The target, a DUF4129 domain-containing protein from a Thermoleophilia bacterium: MWPFRRRRFRELVNRQLSIFALDHERLVMEARTALVGYGTEQDPNQALQHYGEHDELAEQVEDHLDAMYRNFSFTLEPKAAQEYRREFARRAKAVYGDLLPRLTFDSDEDKLPE

The starting antibody Fv, numbered sequentially along each chain: VH: QVQLVQSGAEVKKPGSSVKVSCKASGGSFGVAIWSWVRQAPGQGLEWMGWIVPIFGVINYAQKFQGRVIITADESSNTAYMELNSLKSEDTAVYYCAKKGLRGPHIRLKKPRYYEDIWGQGTMVTVSS VL: DIVLTQTPLSLPVSLGDQASISCRSSQSLLSSNGLSSLHWYLQKPGQSPKLLIYKISKRASGVPDRFSGSGSGTDFTLKISRVEAEDLGVYFCSQQDGFKTQTFGAGTKLELK

Structure prediction before any mutation:
């Protein structure tokens, strides 16, 4: 059989996410800590506050991931960019899926009909 | 795409009560902040309070504490605002607004503030 | 209670002008628990308010890039690089104090000279 499709960007994305983990270690830890605070809090008002803290920190993680993704994706031709998007999304979901369970890049809204 | 449709205009006498409804055409009922904001003729926006159904949290502006009751009904995807002891200065357009409240277990694909949708407004006129 | 002070209250412009609207908070967002932020709404004539900018500088979906927000602490600014006819209306800044309260500025009317 001819070679099957390789995960072209696997090693690059692994390296990118390793750098991301080092650069944003505190932010990620705080987001996860707030998530635990939400999950263990009995008072509804305090649980809502922990949820809000987690949500804000998770959005910052998402913004940083998106920036790293877009900075590299912009340099690629369309087919390569699609391969990179799939690999980046898969690996980011594997590592940060607890924070960003529906993480996607290049939403359908970016392709609105003319 | 989600729309908020409010109940129709009302004319009320001082001392009476009004209850305004706000129905969403879709979206999450409980994972949301349902806010009520009013606008007197020629005036700015004034927040009255909100409800967050999934948490069972309700907060009212101090000015309206004791006069306003905000509720929500899951089966009809509808929020309600009741204002009691009406005065002429309560003449205003009453808006509902719905913001998505996104969480780790129910997070949607889109940004959290992306769903910030307002109803068409309900004119309430208080006159003798 | 947090008070938001908008200036100017009325901003007459010609189409194509740059416009700048200020919002000042009576309390610093830097001293909040990280959940408070400042937002901008546009209310066009005869319409409901619509979110324009959230969390100081993030554009809502469908908002053109000629709109930008900036600021920190107590001082915040909305800028329009080139005013178009569809931009006319009343602009409100708003502060949401986590899940406790919400406050609006008095509004700035953007109108033709």
């Amino acid at each position: 059989m001819w070679p099957f499709r390789r995960r072209r960007f696997r090693e690059l994305v692994n390296r990118q996410l390793s750098i991301f983990a080092l650069d944003h270690e505190r932010l990620v830890m705080e987001a996860r800590t707030a998530l635990v605070g939400y999950g263990t809090e009995q008072d509804p008002n305090q649980a809502l506050q922990h949820y809000g803290e987690h949500d804000e920190l998770a959005e910052q993680v998402e913004d940083h991931l998106d920036a790293m993704y877009r900075n590299f994706s912009f340099t690629l031709e369309p087919k390569a960019a699609q391969e990179y998007r799939r690999e980046f999304a898969r690996r980011a979901k594997a590592v940060y899926g607890d924070l960003l369970p529906r993480l996607t890049f290049d939403s359908d809204e970016d392709k609105l009909p003319e | 795409q989600v729309q908020l449709v409010q109940s129709g205009a009302e004319v009320k006498k001082p001392g009476s009560s009004v209850k305004v409804s706000c129905k969403a055409s879709g979206g999450s009922f409980g994972v949301a902040i349902w806010s009520w904001v009013r606008q007197a003729p020629g005036q700015g926006l004034e927040w009255m309070g909100w409800i967050v159904p999934i948490f069972g949290v309700i907060n009212y502006a101090q000015k309206f504490q004791g006069r306003v009751i905000i509720t929500a009904d899951e089966s009809s995807n509808t929020a309600y605002m009741e204002l009691n002891s009406l005065k002429s200065e309560d003449t205003a357009v009453y808006y509902c607004a719905k913001k998505g409240l996104r969480g780790p277990h129910i997070r949607l694909k889109k940004p959290r503030y992306y769903e910030d949708i307002w109803g068409q407004g309900t004119m309430v006129t208080v006159s003798s | 209670d947090i008070v938001l002070t908008q200036t100017p209250l009325s901003l007459p412009v010609s189409l194509g002008d740059q416009a700048s609207i200020s919002c000042r908070s009576s309390q610093s967002l830097l001293s909040s628990n990280g959940l408070s932020s400042l937002h901008w709404y546009l209310q066009k004539p005869g319409q409901s308010p619509k979110l324009l900018i959230y969390k100081i500088s993030k554009r809502a979906s469908g908002v053109p890039d000629r709109f930008s927000g900036s600021g920190s602490g107590t001082d915040f600014t909305l800028k329009i690089s080139r005013v178009e006819a569809e931009d006319l209306g009343v602009y409100f800044c708003s502060q949401q104090d986590g899940f406790k309260t919400q406050t609006f500025g008095a509004g700035t009317k953007l109108e033709l000279k």

The site was largely helical. Target Tyr38, Leu48 and Tyr51 formed a hydrophobic patch facing mainly the heavy chain, beside an acidic stretch from Glu53 to Asp63. All structures and binding effects here were computed and would need confirming by experiment.

## Mutant 1

Under heavy-chain valine 57 to isoleucine and arginine 112 to lysine, with light-chain lysine 58 to threonine and phenylalanine 99 to tyrosine, predicted affinity moved downward. The complex could not be modelled reliably. Val57 and Phe99 had both rested on target Leu48, and threonine could not replace the salt bridges from Lys58 to target Glu59 and Asp63.

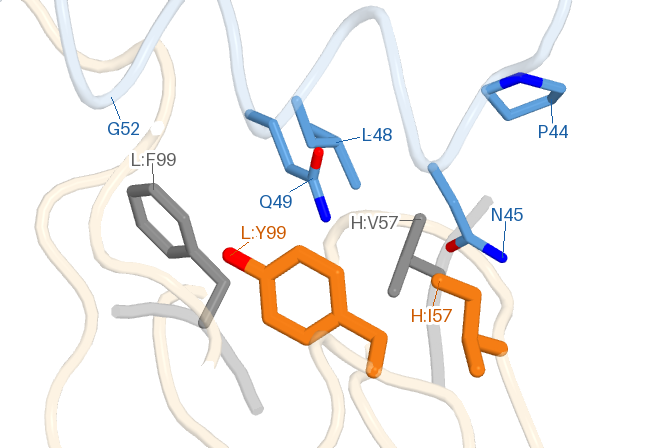
Heavy-chain valine 57 to isoleucine and light-chain phenylalanine 99 to tyrosine near target Pro44, Leu48 and Gly52, with old side chains gray, new ones orange and target residues blue. The close-ups each come from a single predicted structure, whose polar contacts are dashed; the text counts only contacts that most of the models share.

## Mutant 2

If heavy-chain phenylalanine 55 to asparagine and leucine 108 to aspartate were made, the binder was expected to bind worse. No dependable pose emerged. Leu108 had been peripheral, but Phe55 had lain against target Tyr38, Ala47, Leu48 and Tyr51, where a small amide would probably fit poorly.

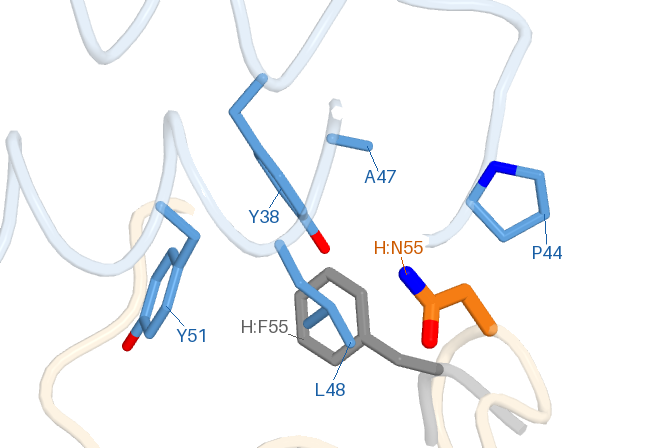
Heavy-chain phenylalanine 55 to asparagine near target Tyr38, Leu48 and Tyr51.

## Mutant 3

In the presence of heavy-chain phenylalanine 55 to alanine and arginine 102 to histidine, modelled binding appeared diminished. Placement was again uncertain. Arg102 had hydrogen-bonded to target Tyr51 through the backbone, which histidine could also do in principle, so the missing ring was the likelier cause.

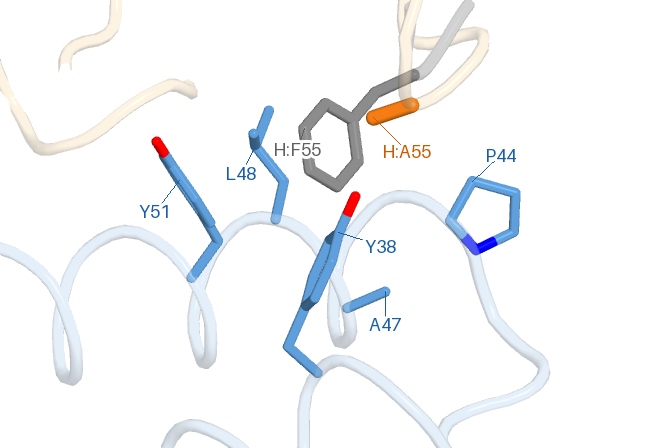
Heavy-chain phenylalanine 55 to alanine near target Tyr38, Ala47 and Leu48.

## Mutant 4

Under heavy-chain histidine 105 to aspartate, arginine 107 to lysine, lysine 109 to serine and lysine 110 to arginine, computed affinity moved upward. This became the running best, although the contacts did not explain why. Position 107 lost its salt bridge to target Asp55, 109 left target Ser107, and 105 and 110 still made no lasting contact. The pose shifted, bringing heavy-chain Val31 onto target Tyr51.

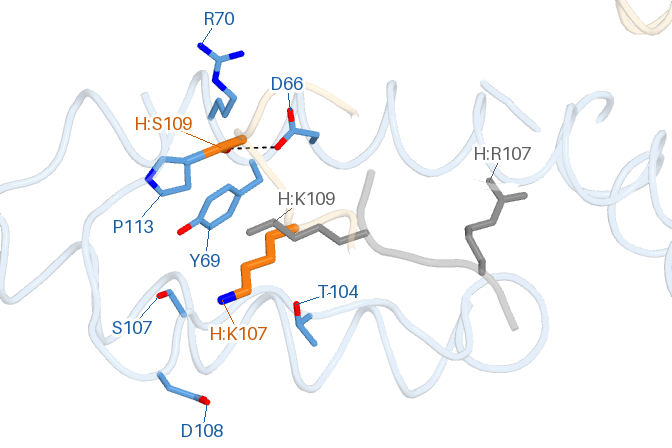
Heavy-chain arginine 107 to lysine and lysine 109 to serine near target Thr104 and Ser107, with the old binder laid onto the new pose.

## Mutant 5

If heavy-chain leucine 101 to phenylalanine and light-chain phenylalanine 99 to glutamate were introduced, much worse binding was predicted. The model gave no trustworthy arrangement. A ring may have crowded target Tyr51, where Leu101 had sat, and a carboxylate was an unlikely substitute for Phe99 against target Leu48 and Gly52.

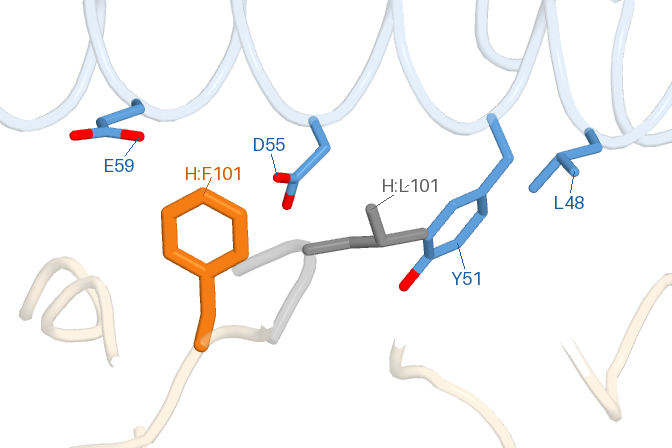
Heavy-chain leucine 101 to phenylalanine near target Leu48 and Tyr51, laid onto the earlier pose.

## Mutant 6

In the presence of light-chain asparagine 33 to threonine and leucine 35 to threonine, predicted binding appeared enhanced. Both were carried forward. Asn33 had touched only target Leu57, whereas Thr33 also reached Glu53 and hydrogen-bonded to Glu56 and, through the backbone, Gln60. Thr35 exchanged leucine's packing on target Gly52 and Glu53 for a hydrogen bond to Glu56 and contact with Gln60. Small hydroxyl groups seemed to suit this polar surface, even though light-chain Lys55 lost its bridge to Glu56.

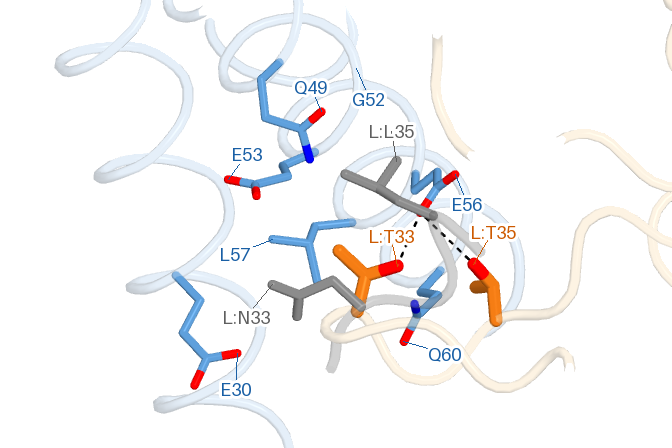
Light-chain asparagine 33 to threonine and leucine 35 to threonine near target Glu53, Glu56, Leu57 and Gln60.

## Mutant 7

Under heavy-chain valine 57 to asparagine, serine 109 to threonine and arginine 110 to serine, with light-chain phenylalanine 99 to methionine, modelled affinity fell steeply. No pose was convincing. Ser109 had by now reached target Asp66 and Arg70, but I would first suspect the replacement of Val57 and Phe99, both partners of target Leu48.

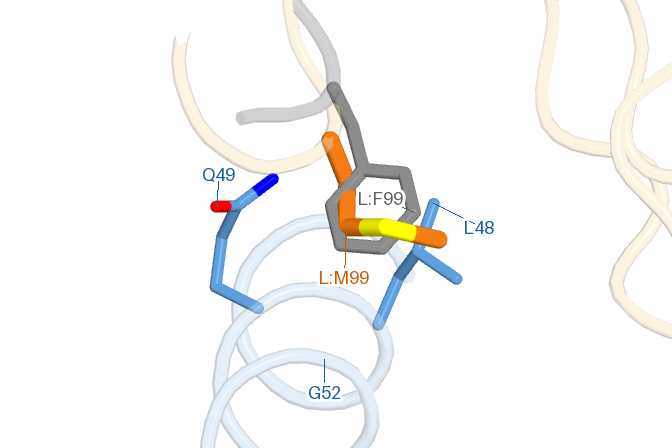
Light-chain phenylalanine 99 to methionine near target Leu48, Gln49 and Gly52.

## Mutant 8

If heavy-chain glycine 103 to arginine and proline 111 to leucine were combined with light-chain phenylalanine 99 to valine, the binder was expected to bind far worse. Val99 kept target Leu48 but lost Gln49 and Gly52. Arg103 only grazed target Tyr51, heavy-chain Val31 came off it, and position 111 stayed clear. Replacing glycine may also have strained the H3 loop.

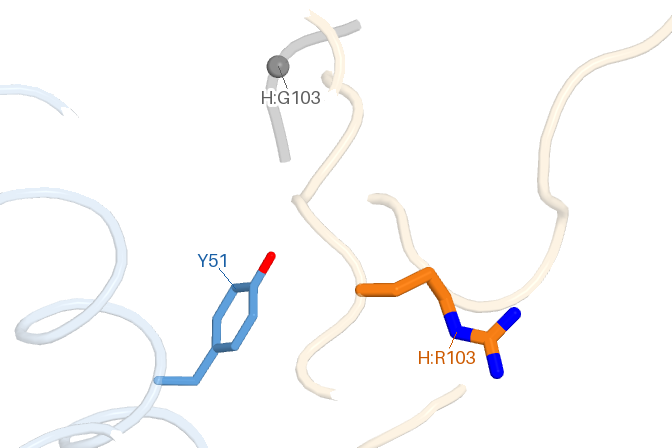
Heavy-chain glycine 103 to arginine near target Tyr51, with the old binder laid onto the new pose.

## Mutant 9

In the presence of heavy-chain leucine 101 to aspartate and light-chain threonine 33 to asparagine, computed binding appeared weaker. Asp101 gave up the packing on target Tyr51, and Asn33 merely brushed target Gln60, without threonine's hydrogen bonds. In the shifted pose, a new salt bridge from heavy-chain Arg110 to target Asp55 apparently did not compensate.

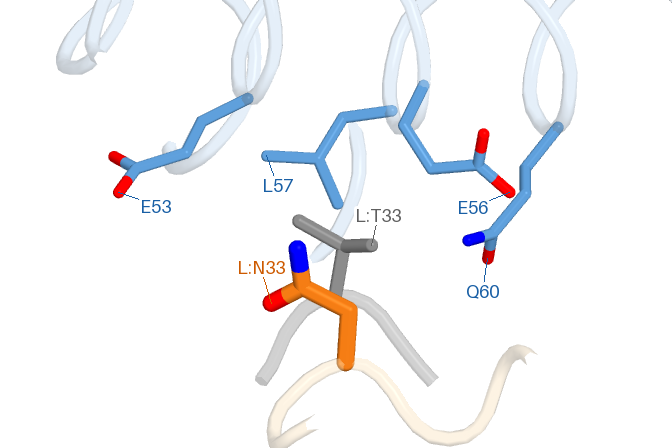
Light-chain threonine 33 to asparagine near target Glu56, Leu57 and Gln60.

## Mutant 10

Under heavy-chain valine 57 to glutamine and isoleucine 106 to valine, with light-chain lysine 55 to leucine and phenylalanine 99 to tryptophan, predicted affinity dropped sharply. The binder could not be placed with confidence. Leucine could not keep Lys55's bridge to target Glu59, Ile106 had lain against target Glu62 and Leu103, and larger residues at 57 and 99 may have crowded target Leu48.

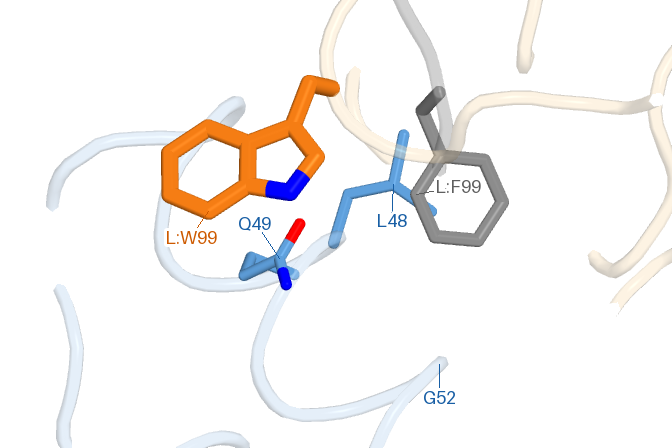
Light-chain phenylalanine 99 to tryptophan near target Leu48, Gln49 and Gly52, laid onto the earlier pose.

## Mutant 11

If heavy-chain arginine 102 to proline, aspartate 105 to glycine and arginine 110 to threonine accompanied light-chain threonine 33 to asparagine, poorer binding was predicted. This time Asn33 kept the hydrogen bonds, and Pro102 gained contacts with target Tyr51 and Asp55. However, Asp105's salt bridge to target Arg102 disappeared. As the pose moved, light-chain Lys58 lost target Asp63 and heavy-chain Val31 left Tyr51, though other contacts formed, leaving no clear cause.

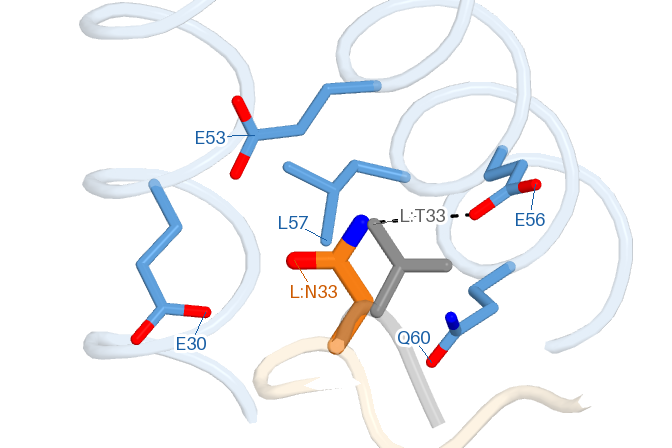
Light-chain threonine 33 to asparagine near target Glu53, Glu56 and Gln60.

## Mutant 12

In the presence of heavy-chain valine 31 to proline and leucine 108 to glycine, with light-chain serine 31 to lysine, modelled binding appeared stronger. This became the running best. Where serine had scarcely reached target Glu56, Lys31 formed a salt bridge, a plausible contributor, although light-chain Thr35 lost its hydrogen bond there. Pro31 gave up target Tyr51, and Gly108 lost target Tyr69 and Phe88. The pose shifted, settling heavy-chain Arg102 against target Asp55 and Pro104 against Tyr38.

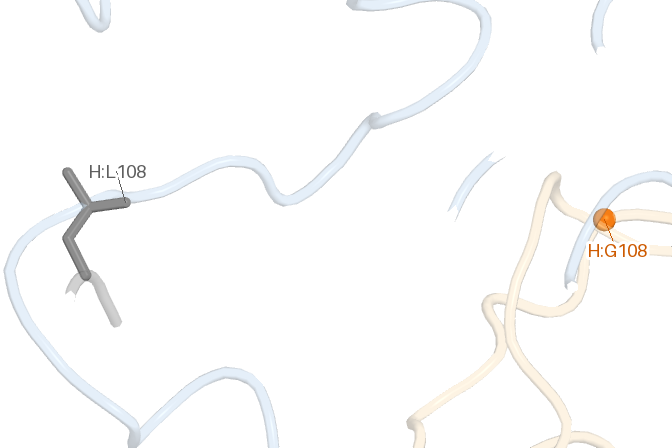
Heavy-chain leucine 108 to glycine, with the old binder laid onto the new pose and no target residue close enough to draw.

## Mutant 13

Under heavy-chain lysine 99 to leucine, with light-chain serine 32 to lysine and glutamine 102 to isoleucine, computed affinity declined. None of these positions held steady contact before or after, so the effect was presumably indirect. In the altered pose, heavy-chain Pro104 lost its packing on target Tyr38 and its backbone hydrogen bond to Tyr51.

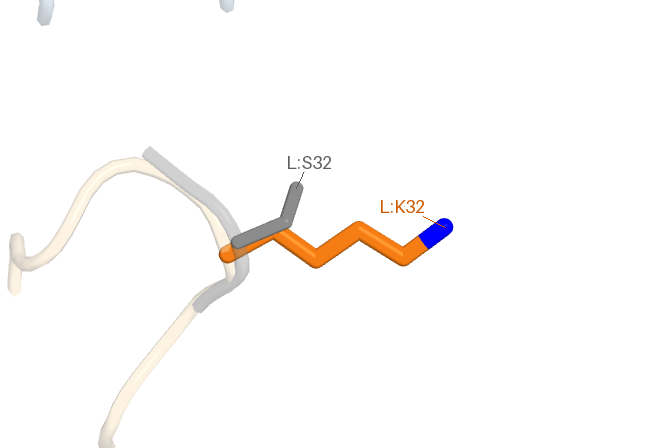
Light-chain serine 32 to lysine, with no target residue close enough to draw.

## Mutant 14

If heavy-chain aspartate 105 to asparagine, isoleucine 106 to arginine and proline 111 to asparagine joined light-chain threonine 33 to aspartate, far weaker binding was expected. No reliable complex resulted. Aspartate may have been repelled by target Glu53 and Glu56, which Thr33 had contacted, and arginine replaced an isoleucine now resting on target Tyr51.

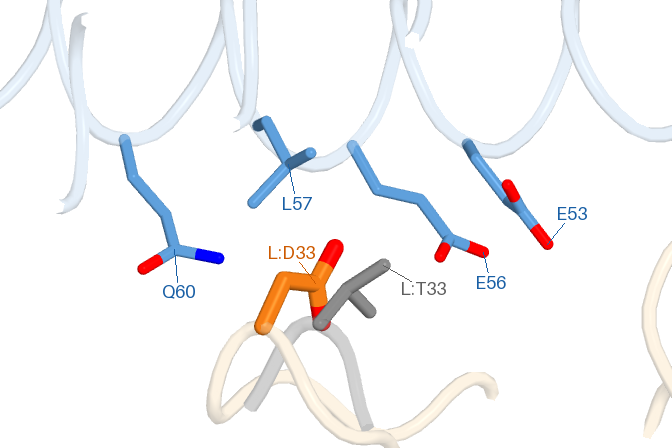
Light-chain threonine 33 to aspartate near target Glu53 and Glu56, laid onto the earlier pose.

## Mutant 15

In the presence of heavy-chain isoleucine 106 to serine, proline 111 to serine and tyrosine 114 to arginine, predicted binding appeared reduced. Arg114 formed salt bridges to target Asp55 and Glu59, but heavy-chain Arg102 traded Glu59 for Glu62. Position 106 and heavy-chain Pro104 both came off target Tyr51 as the pose moved, a loss that may have outweighed the new charge pairs.

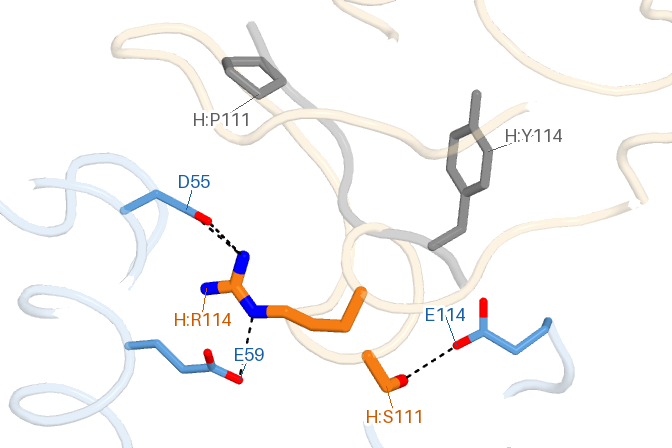
Heavy-chain tyrosine 114 to arginine and proline 111 to serine near target Asp55, Glu59 and Glu114, with the old binder laid onto the new pose.

## What the target wanted

Mutant 12, carrying the mutations of mutants 4 and 6, was the best overall. Its predicted binding was far better than the starting design's, with a moderately confident interface.

Its sequence: VH: QVQLVQSGAEVKKPGSSVKVSCKASGGSFGPAIWSWVRQAPGQGLEWMGWIVPIFGVINYAQKFQGRVIITADESSNTAYMELNSLKSEDTAVYYCAKKGLRGPDIKGSRPRYYEDIWGQGTMVTVSS VL: DIVLTQTPLSLPVSLGDQASISCRSSQSLLKSTGTSSLHWYLQKPGQSPKLLIYKISKRASGVPDRFSGSGSGTDFTLKISRVEAEDLGVYFCSQQDGFKTQTFGAGTKLELK

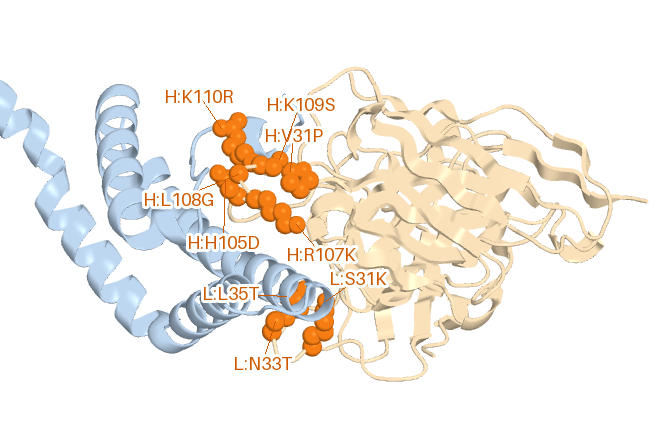
The final complex, with the target pale blue, the binder pale orange and side chains that differ from the start as orange spheres.

The predictions favored hydrophobic cover for target Tyr38, Leu48 and Tyr51, supplied by heavy-chain Phe55, Val57, Leu101, Pro104 and Ile106 and light-chain Phe99. Along the acidic stretch they favored positive charges, with light-chain Lys31 at target Glu56, Lys55 at Glu59 and Lys58 at Glu59 and Asp63, and heavy-chain Arg102 at Asp55 and Glu59. Small hydroxyl side chains at light-chain 33 and 35 suited target Glu56 and Gln60.

They argued against replacing heavy-chain Phe55 or Val57 or light-chain Phe99, placing acid at light-chain 33, or gaining salt bridges at the expense of packing on target Tyr51. Every mutant combined several mutations, so these preferences remained inferences.